Engineer: The target is a VRR-NUC domain-containing protein from Deinococcus.

Target sequence: MPLTEAETEAQISDILKRHHWYPVKTDAALVIRGRGRVPRSHIPLGFPDMTYLLALPGTSLCLAALVETKTLKGKLRDSQTARHAELKDLYDLHVHVLRDPAQALALVTEAQRVLGMLKAGLP

Starting antibody Fv, numbered sequentially along each chain: VH: QVQLVQSGAEVKKPGESLKISCKGSGYTFTDYFIGWVRQKPGKGLEWVGIIHSGENIIRYSPSFQGLVTFSADKSSSTAYLQWSSLQASDTAIYYCARINLAGFAWAMDVWGQGTTVTVSS VL: QSVLTQPPSASGTPGQRVTISCSGGSSDIDIDKVNWYQQLPATAPKLLIYNNNKRPSGVSDRFSGSKSGTSASLAISGLQSVDEADYFCAAYDDNSSPVLFGGGTKLTVL

Structure prediction before any mutation:
Amino acid sequence: MPLTEAETEAQISDILKRHHWYPVKTDAALVIRGRGRVPRSHIPLGFPDMTYLLALPGTSLCLAALVETKTLKGKLRDSQTARHAELKDLYDLHVHVLRDPAQALALVTEAQRVLGMLKAGLP
Amino acid sequence: QVQLVQSGAEVKKPGESLKISCKGSGYTFTDYFIGWVRQKPGKGLEWVGIIHSGENIIRYSPSFQGLVTFSADKSSSTAYLQWSSLQASDTAIYYCARINLAGFAWAMDVWGQGTTVTVSS
Amino acid sequence: QSVLTQPPSASGTPGQRVTISCSGGSSDIDIDKVNWYQQLPATAPKLLIYNNNKRPSGVSDRFSGSKSGTSASLAISGLQSVDEADYFCAAYDDNSSPVLFGGGTKLTVL
């Protein structure tokens, strides 16, 4: 059975948490609860579903990975496409579109490479 | 040295089972995917699938789904490719390779020597 | 089903520069990150180029890779008889399987 988008996101988060990433849900969805109150979202429409944070040991900074989760055949909505382009064009920020939880291990490996580079450059 | 060593050549009849092995050394076996690749005589490379023993992730190429089984033994750093019922069309060389994800490459950076499987009546 | 297309053969004489193409045809494959493998006769494949244009340690700088649009290329400069081999491109296919190989190109050194 193919995974749903929610199941894919959960498995990605489980893998990344085992590797010490902190998951933050950063989608722009508005939630209506109870008596019709509509909280205003502070997250721009089309922003990636998840932001995963990893500590840079010995500093007050972290790495962040922006992740949009899709099913194997899922397509980006127009708002997501536009936001991803803005993030890339204006901020040089890369959004990872992940369709298989196995892809999370590439983030783990890339972060290890970056951490290795930073250690080699510090006295 | 990072090395993958595969089990020896096999000659089998149709309908027989088979399990071939790929032993990794010189690196942390559970940190990397192992990929399996088939090459039929005179043909190109075909992706069979991948296994990550550390995260217990297995993915089969659609062409091989239901035809083979992957497994791994973490204590011996060994991956296995298994058939329950071989057919003549399974005659090929089967390679294992370590997949390096650095830079999002999905690159097979270390290969085993290959295991030749011959299935004939 | 996604397909990576390579010419089935290529040839050159010693000292020449030869290119081998790899294209994703229908654009179903993200051809942004292409790896190249060399398979010498009767041997296992060997990683030659990864991520379009990067060489692993120990690979001669006569081998280079590039990408333009939906097509990737492997170039071999200063062609030598030892370069006679099969060359395979591979790309990540996030729709059906992690990796898809091209059909291979047999390079003959005349």

Analyst: Every structure and effect here is a computed prediction, with no lab measurement behind it.

Engineer: What happens with heavy F104R and light D94V together?

Analyst: This mutant is predicted to bind more weakly. Heavy F104, in CDR-H3, lies against target H96, A106, L107 and E110, whereas arginine reaches only target H94. Light D94, in CDR-L3, trades a salt bridge with target R99 for a valine contact with target L72. The backbone hydrogen bond from heavy G103 to target E110 also disappears. Either mutation could be responsible, and neither is kept.

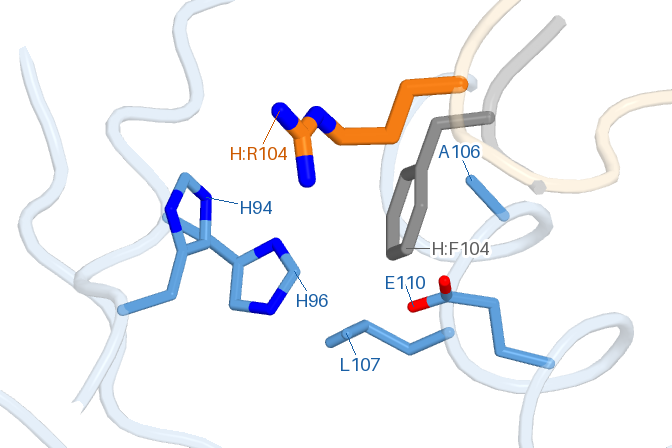
Heavy F104R with target H94, H96, A106, L107 and E110, showing the old side chain in gray, the new in orange and the target in blue. In every panel, a dashed line is a polar contact in that particular model; the text counts only contacts that most of the models share.

Engineer: How does heavy L101I, in CDR-H3, fare?

Analyst: It is computed to be unfavorable. Leucine rests on helix residues L105, A106 and T109 of the target, and isoleucine misses T109. Its neighbors adjust: heavy A102 picks up target T109, heavy F104 exchanges target E110 for L98 and Q103, and heavy W106 leaves target A102. Branching nearer the backbone may disturb the loop's fit, so leucine stays.

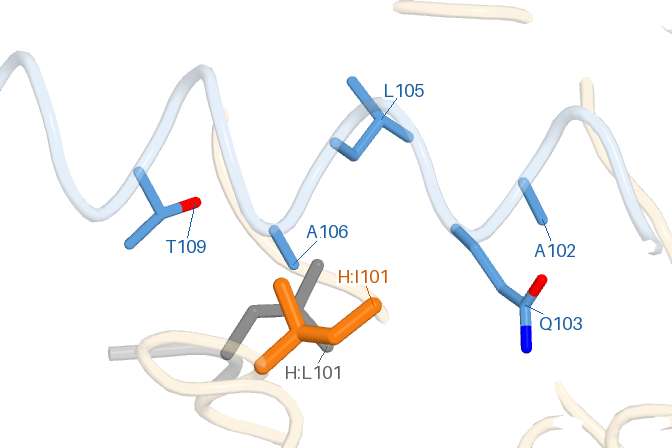
Heavy L101I with target L105, A106 and T109.

Engineer: And heavy R59I, in CDR-H2?

Analyst: That is predicted to be severely damaging. Arginine lies against target D100 and forms a salt bridge with it, while isoleucine only grazes target D100 and A102. The likely cost is that a short hydrocarbon offers the carboxylate neither charge nor a hydrogen bond.

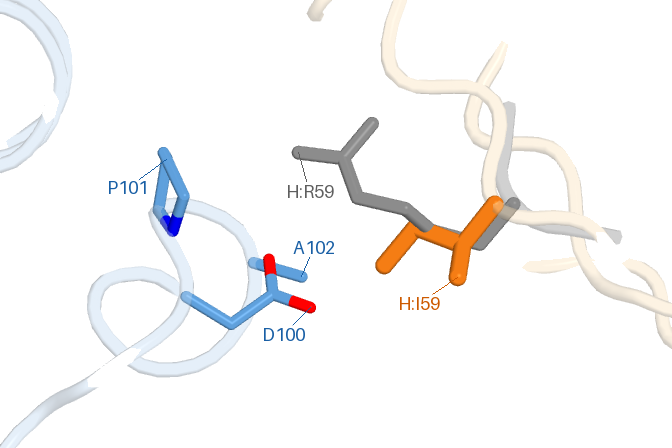
Heavy R59I with target D100, P101 and A102.

Engineer: What about heavy H52L, in the same loop?

Analyst: The mutant is far less likely to bind, by the model. Histidine sits against target L105, but with leucine the antibody cannot be placed reliably. Leucine would seem a natural partner for another leucine, so that contact does not explain the result.

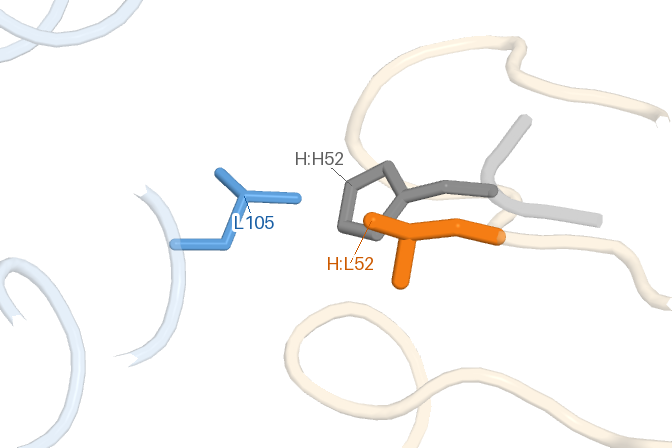
Heavy H52L with target L105.

Engineer: What does heavy G103Y do in CDR-H3?

Analyst: It is predicted to boost binding. Glycine offers just a backbone hydrogen bond to target E110. Tyrosine preserves that, leans against target R113 and hydrogen-bonds to it. An aromatic ring with a hydroxyl suits arginine's flat, polar end, which probably accounts for the gain. This becomes the best design so far.

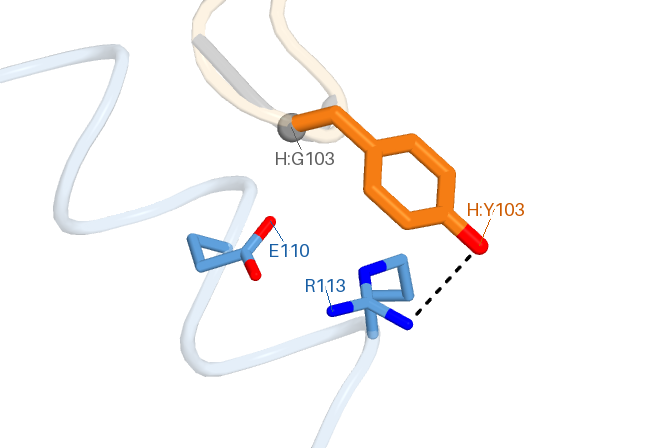
Heavy G103Y with target E110 and R113.

Engineer: On that background, what about heavy A102P next door?

Analyst: Proline is predicted to diminish binding. Alanine only brushes target T109, E110 and R113, and proline brushes T109 alone. Meanwhile, heavy Y103 loses its backbone hydrogen bond to target E110, and heavy F104 loses touch with that glutamate too. Proline's constrained backbone may hold these neighbors out of position, and it is dropped.

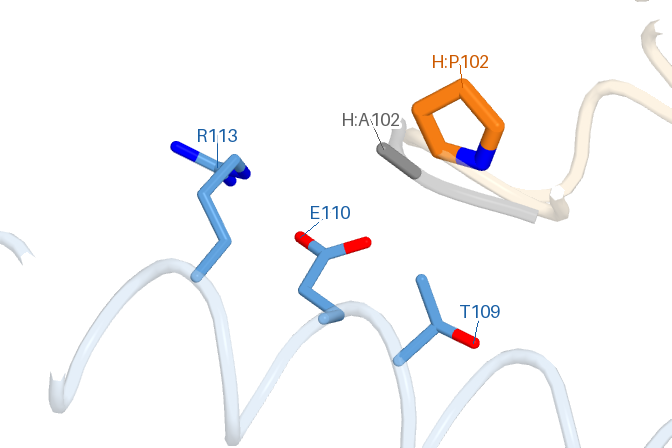
Heavy A102P with target T109, E110 and R113.

Engineer: Suppose heavy F33L is combined with heavy L101I?

Analyst: The pair is computed to be strongly unfavorable. Heavy F33, in CDR-H1, covers target A102 and L105, and heavy L101 meets the same helix. The mutant has no dependable bound arrangement. L101I alone was milder on the starting design, which casts suspicion on losing the broad aromatic ring, but F33L is not isolated here.

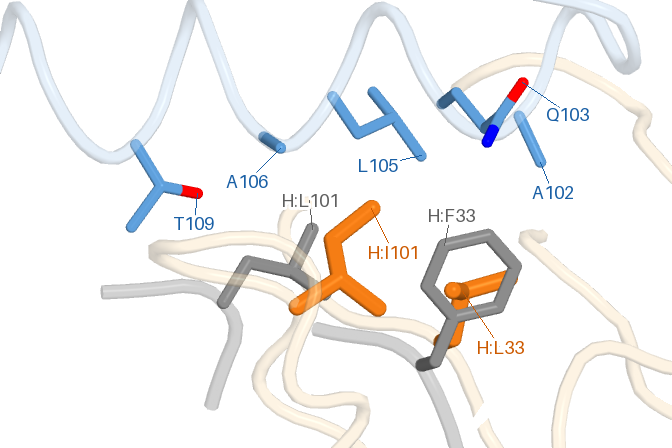
Heavy F33L and L101I with target A102, L105, A106 and T109.

Engineer: How does light S96F, in CDR-L3, come out?

Analyst: This mutant is predicted to bind more tightly. Serine hardly reaches target L72, whereas phenylalanine settles against target D100, A102 and Q103, at the start of the helix. The larger side chain plausibly covers surface that serine leaves open. The best design so far now carries heavy G103Y and light S96F.

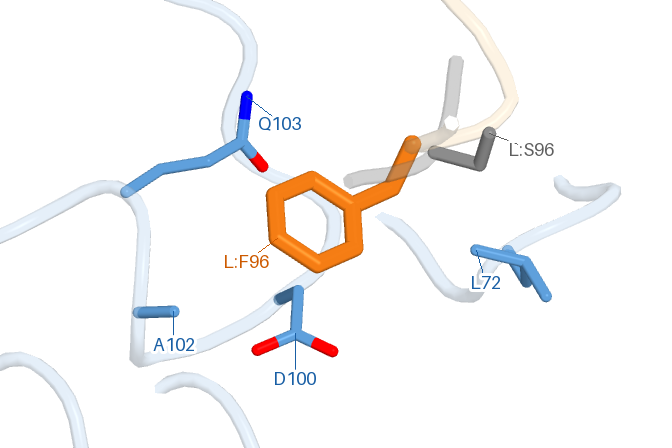
Light S96F with target L72, D100, A102 and Q103.

Engineer: What about heavy E55Y with heavy F104Y?

Analyst: Together they are predicted to diminish binding sharply, and the model finds no convincing complex. Heavy E55, in CDR-H2, has a salt bridge with target R18, a hydrogen bond to target H19 and a contact with target L105. Tyrosine there removes the charge, while at heavy 104 it adds a hydroxyl near nonpolar target A106 and L107. Either could hurt, and both are discarded.

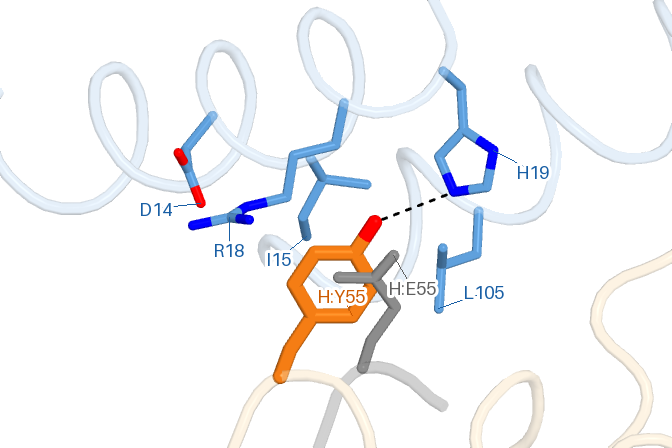
Heavy E55Y with target I15, R18, H19 and L105.

Engineer: And light Y92D, in CDR-L3?

Analyst: It is predicted to be tolerated, with essentially no change. Tyrosine touches target Q103 and hydrogen-bonds to it, while aspartate makes no lasting contact. That interaction appears dispensable here, perhaps because heavy W106 and light F96 also meet this glutamine. With nothing gained, tyrosine stays.

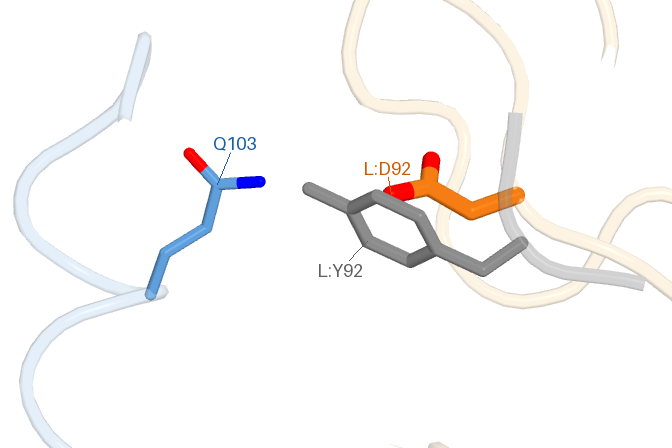
Light Y92D with target Q103.

Engineer: What does heavy L101I do alone on the current background?

Analyst: It is again less likely to bind, by the model. Isoleucine keeps target L105 and A106 but gives up T109, which heavy A102 picks up. Heavy F104 shifts from target E110 to L98, heavy Y103 touches that glutamate but loses its backbone hydrogen bond, and heavy R59 sits less closely against target D100. The repeat suggests that leucine's shape matters beyond its hydrophobicity.

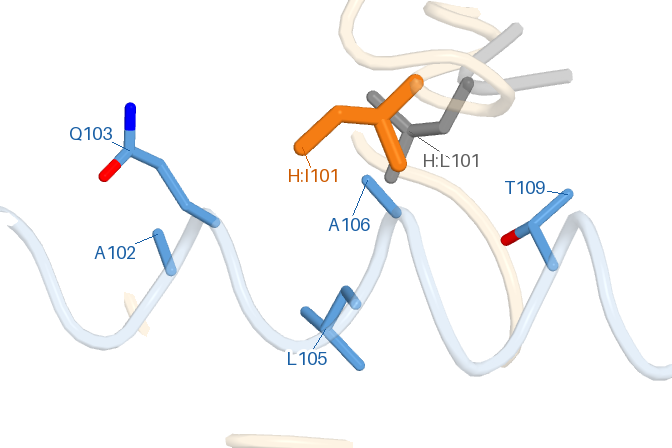
Heavy L101I with target L105, A106 and T109.

Engineer: How about heavy H52R with light N95I?

Analyst: That mutant is predicted to bind much more weakly. Beforehand, heavy H52 rests against target L105, and light N95, in CDR-L3, only skims target L72. Afterward, the placement is too uncertain to read contacts from. A long, charged arginine may fit poorly beside the target's leucine, though the light mutation could also contribute.

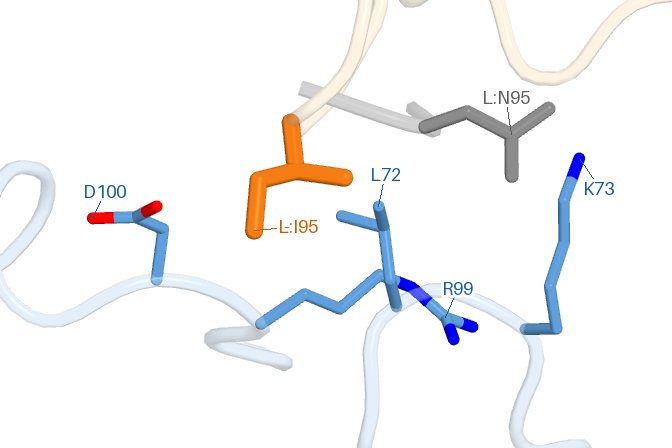
Light N95I, laid onto the earlier design's pose, with target L72, K73, R99 and D100.

Engineer: And heavy I57V with heavy R59G?

Analyst: These CDR-H2 mutations are predicted to be highly damaging, leaving no trustworthy complex. Valine shortens the side chain that meets target A102, and glycine removes the one that pairs with target D100. Losing that salt bridge is a plausible cause, given R59I, but the effects cannot be separated.

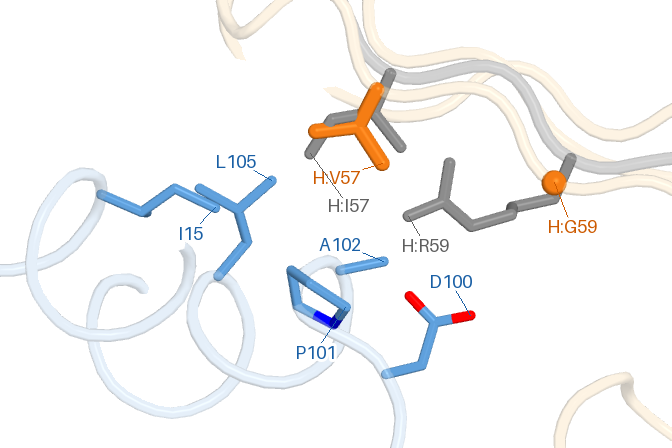
Heavy I57V and R59G with target D100, P101, A102 and L105.

Engineer: What comes of heavy N100Q with light P98R?

Analyst: The combination is predicted to be advantageous. Heavy 100, in CDR-H3, just grazes target T109 before and after, and light 98, in CDR-L3, has no persistent target contact either way. The differences appear nearby: light D94 gains a backbone hydrogen bond to target Q103, light N95 hydrogen-bonds to target R99, and light S97 to target D100. Light F96 moves off target D100 and Q103. CDR-L3 seems to resettle, although neither mutation can be credited alone. Both join the best design so far.

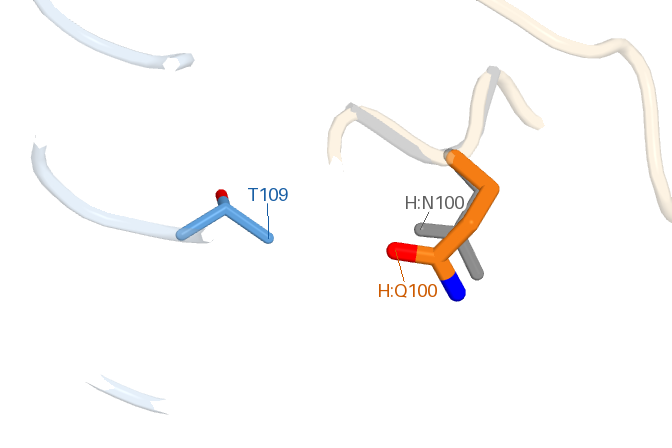
Heavy N100Q with target T109.

Engineer: From there, what does heavy R59N do?

Analyst: Asparagine is computed to be unfavorable. The salt bridge with target D100 becomes a hydrogen bond, and heavy W106 gains a contact with target A102. A neutral amide can partner the carboxylate, but apparently less well than a positive charge.

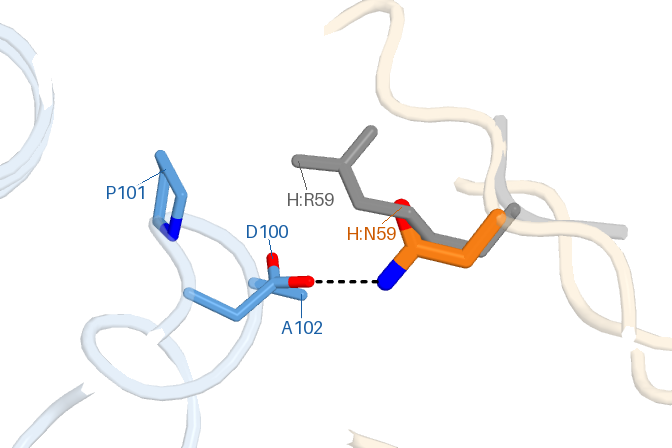
Heavy R59N with target D100, P101 and A102.

Engineer: And heavy R59Q?

Analyst: This mutant is also predicted to bind more weakly than the best design so far. Glutamine likewise replaces the salt bridge with a hydrogen bond to target D100. Since both amide lengths reach the aspartate, the missing charge is the likelier problem, and arginine stays.

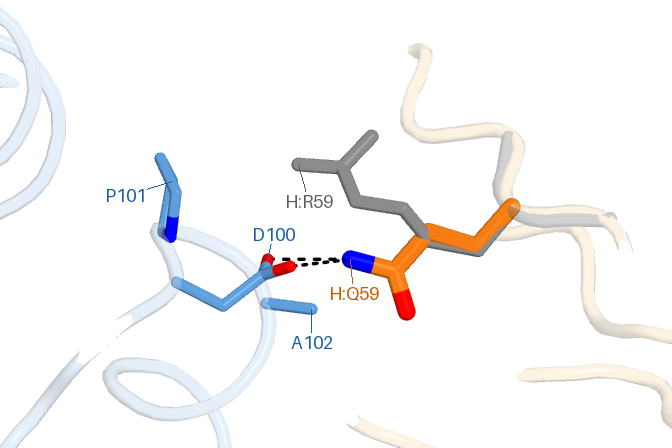
Heavy R59Q with target D100, P101 and A102.

Engineer: What about heavy H52T?

Analyst: Threonine makes the antibody far less likely to bind, by the model, and no reliable arrangement emerges to replace histidine's contact with target L105. Nonpolar leucine and small, polar threonine both fare badly alone, as does arginine in a pair. Histidine's flat ring may provide a fit or loop support that they cannot.

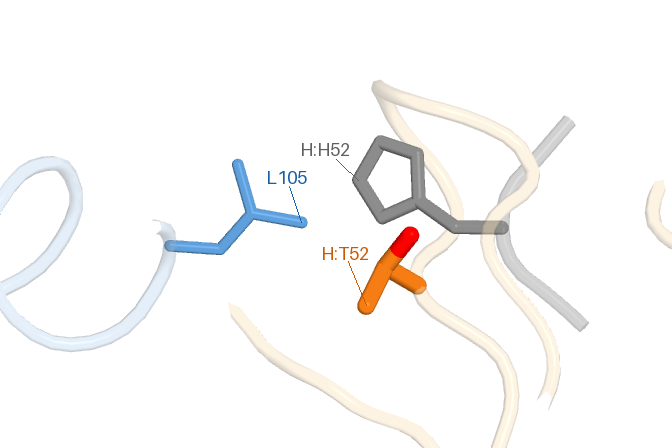
Heavy H52T with target L105.

Engineer: Which design is best overall?

Analyst: The one with heavy N100Q and G103Y plus light S96F and P98R. It is predicted to bind much more tightly than the start, with a confidently modelled interface.

Its sequence is: VH: QVQLVQSGAEVKKPGESLKISCKGSGYTFTDYFIGWVRQKPGKGLEWVGIIHSGENIIRYSPSFQGLVTFSADKSSSTAYLQWSSLQASDTAIYYCARIQLAYFAWAMDVWGQGTTVTVSS VL: QSVLTQPPSASGTPGQRVTISCSGGSSDIDIDKVNWYQQLPATAPKLLIYNNNKRPSGVSDRFSGSKSGTSASLAISGLQSVDEADYFCAAYDDNFSRVLFGGGTKLTVL

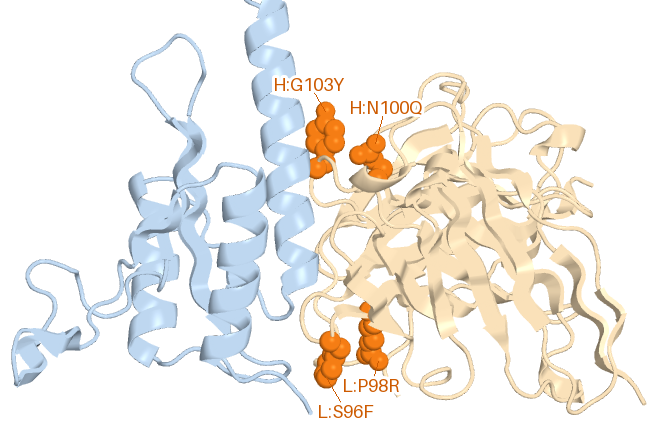
The whole final complex, with the target in pale blue, the antibody in pale orange and side chains that differ from the start as orange spheres.

Engineer: So what does this target want from a binder?

Analyst: The predictions favor well-fitted, largely nonpolar cover for the target helix around A102, L105, A106 and T109. Heavy F33, H52, I57, L101, F104 and W106 provide it, with the clearest preferences being histidine at 52 and leucine at 101.

Around that core, they favor a positive heavy R59 against target D100 and tyrosine at heavy 103 against target R113, with its backbone bonded to target E110. Acidic heavy E55 complements target R18 and H19, though it is never changed alone.

On the light chain, they favor phenylalanine over serine at 96, which ends up against target K73, while D94, N95 and S97 hydrogen-bond to target Q103, R99 and D100, respectively. Light Y92 appears more forgiving.

They argue against replacing heavy H52, removing the charge at heavy 59, or putting isoleucine at heavy 101 or proline at heavy 102, where the loop's fit to the helix seems easily disturbed.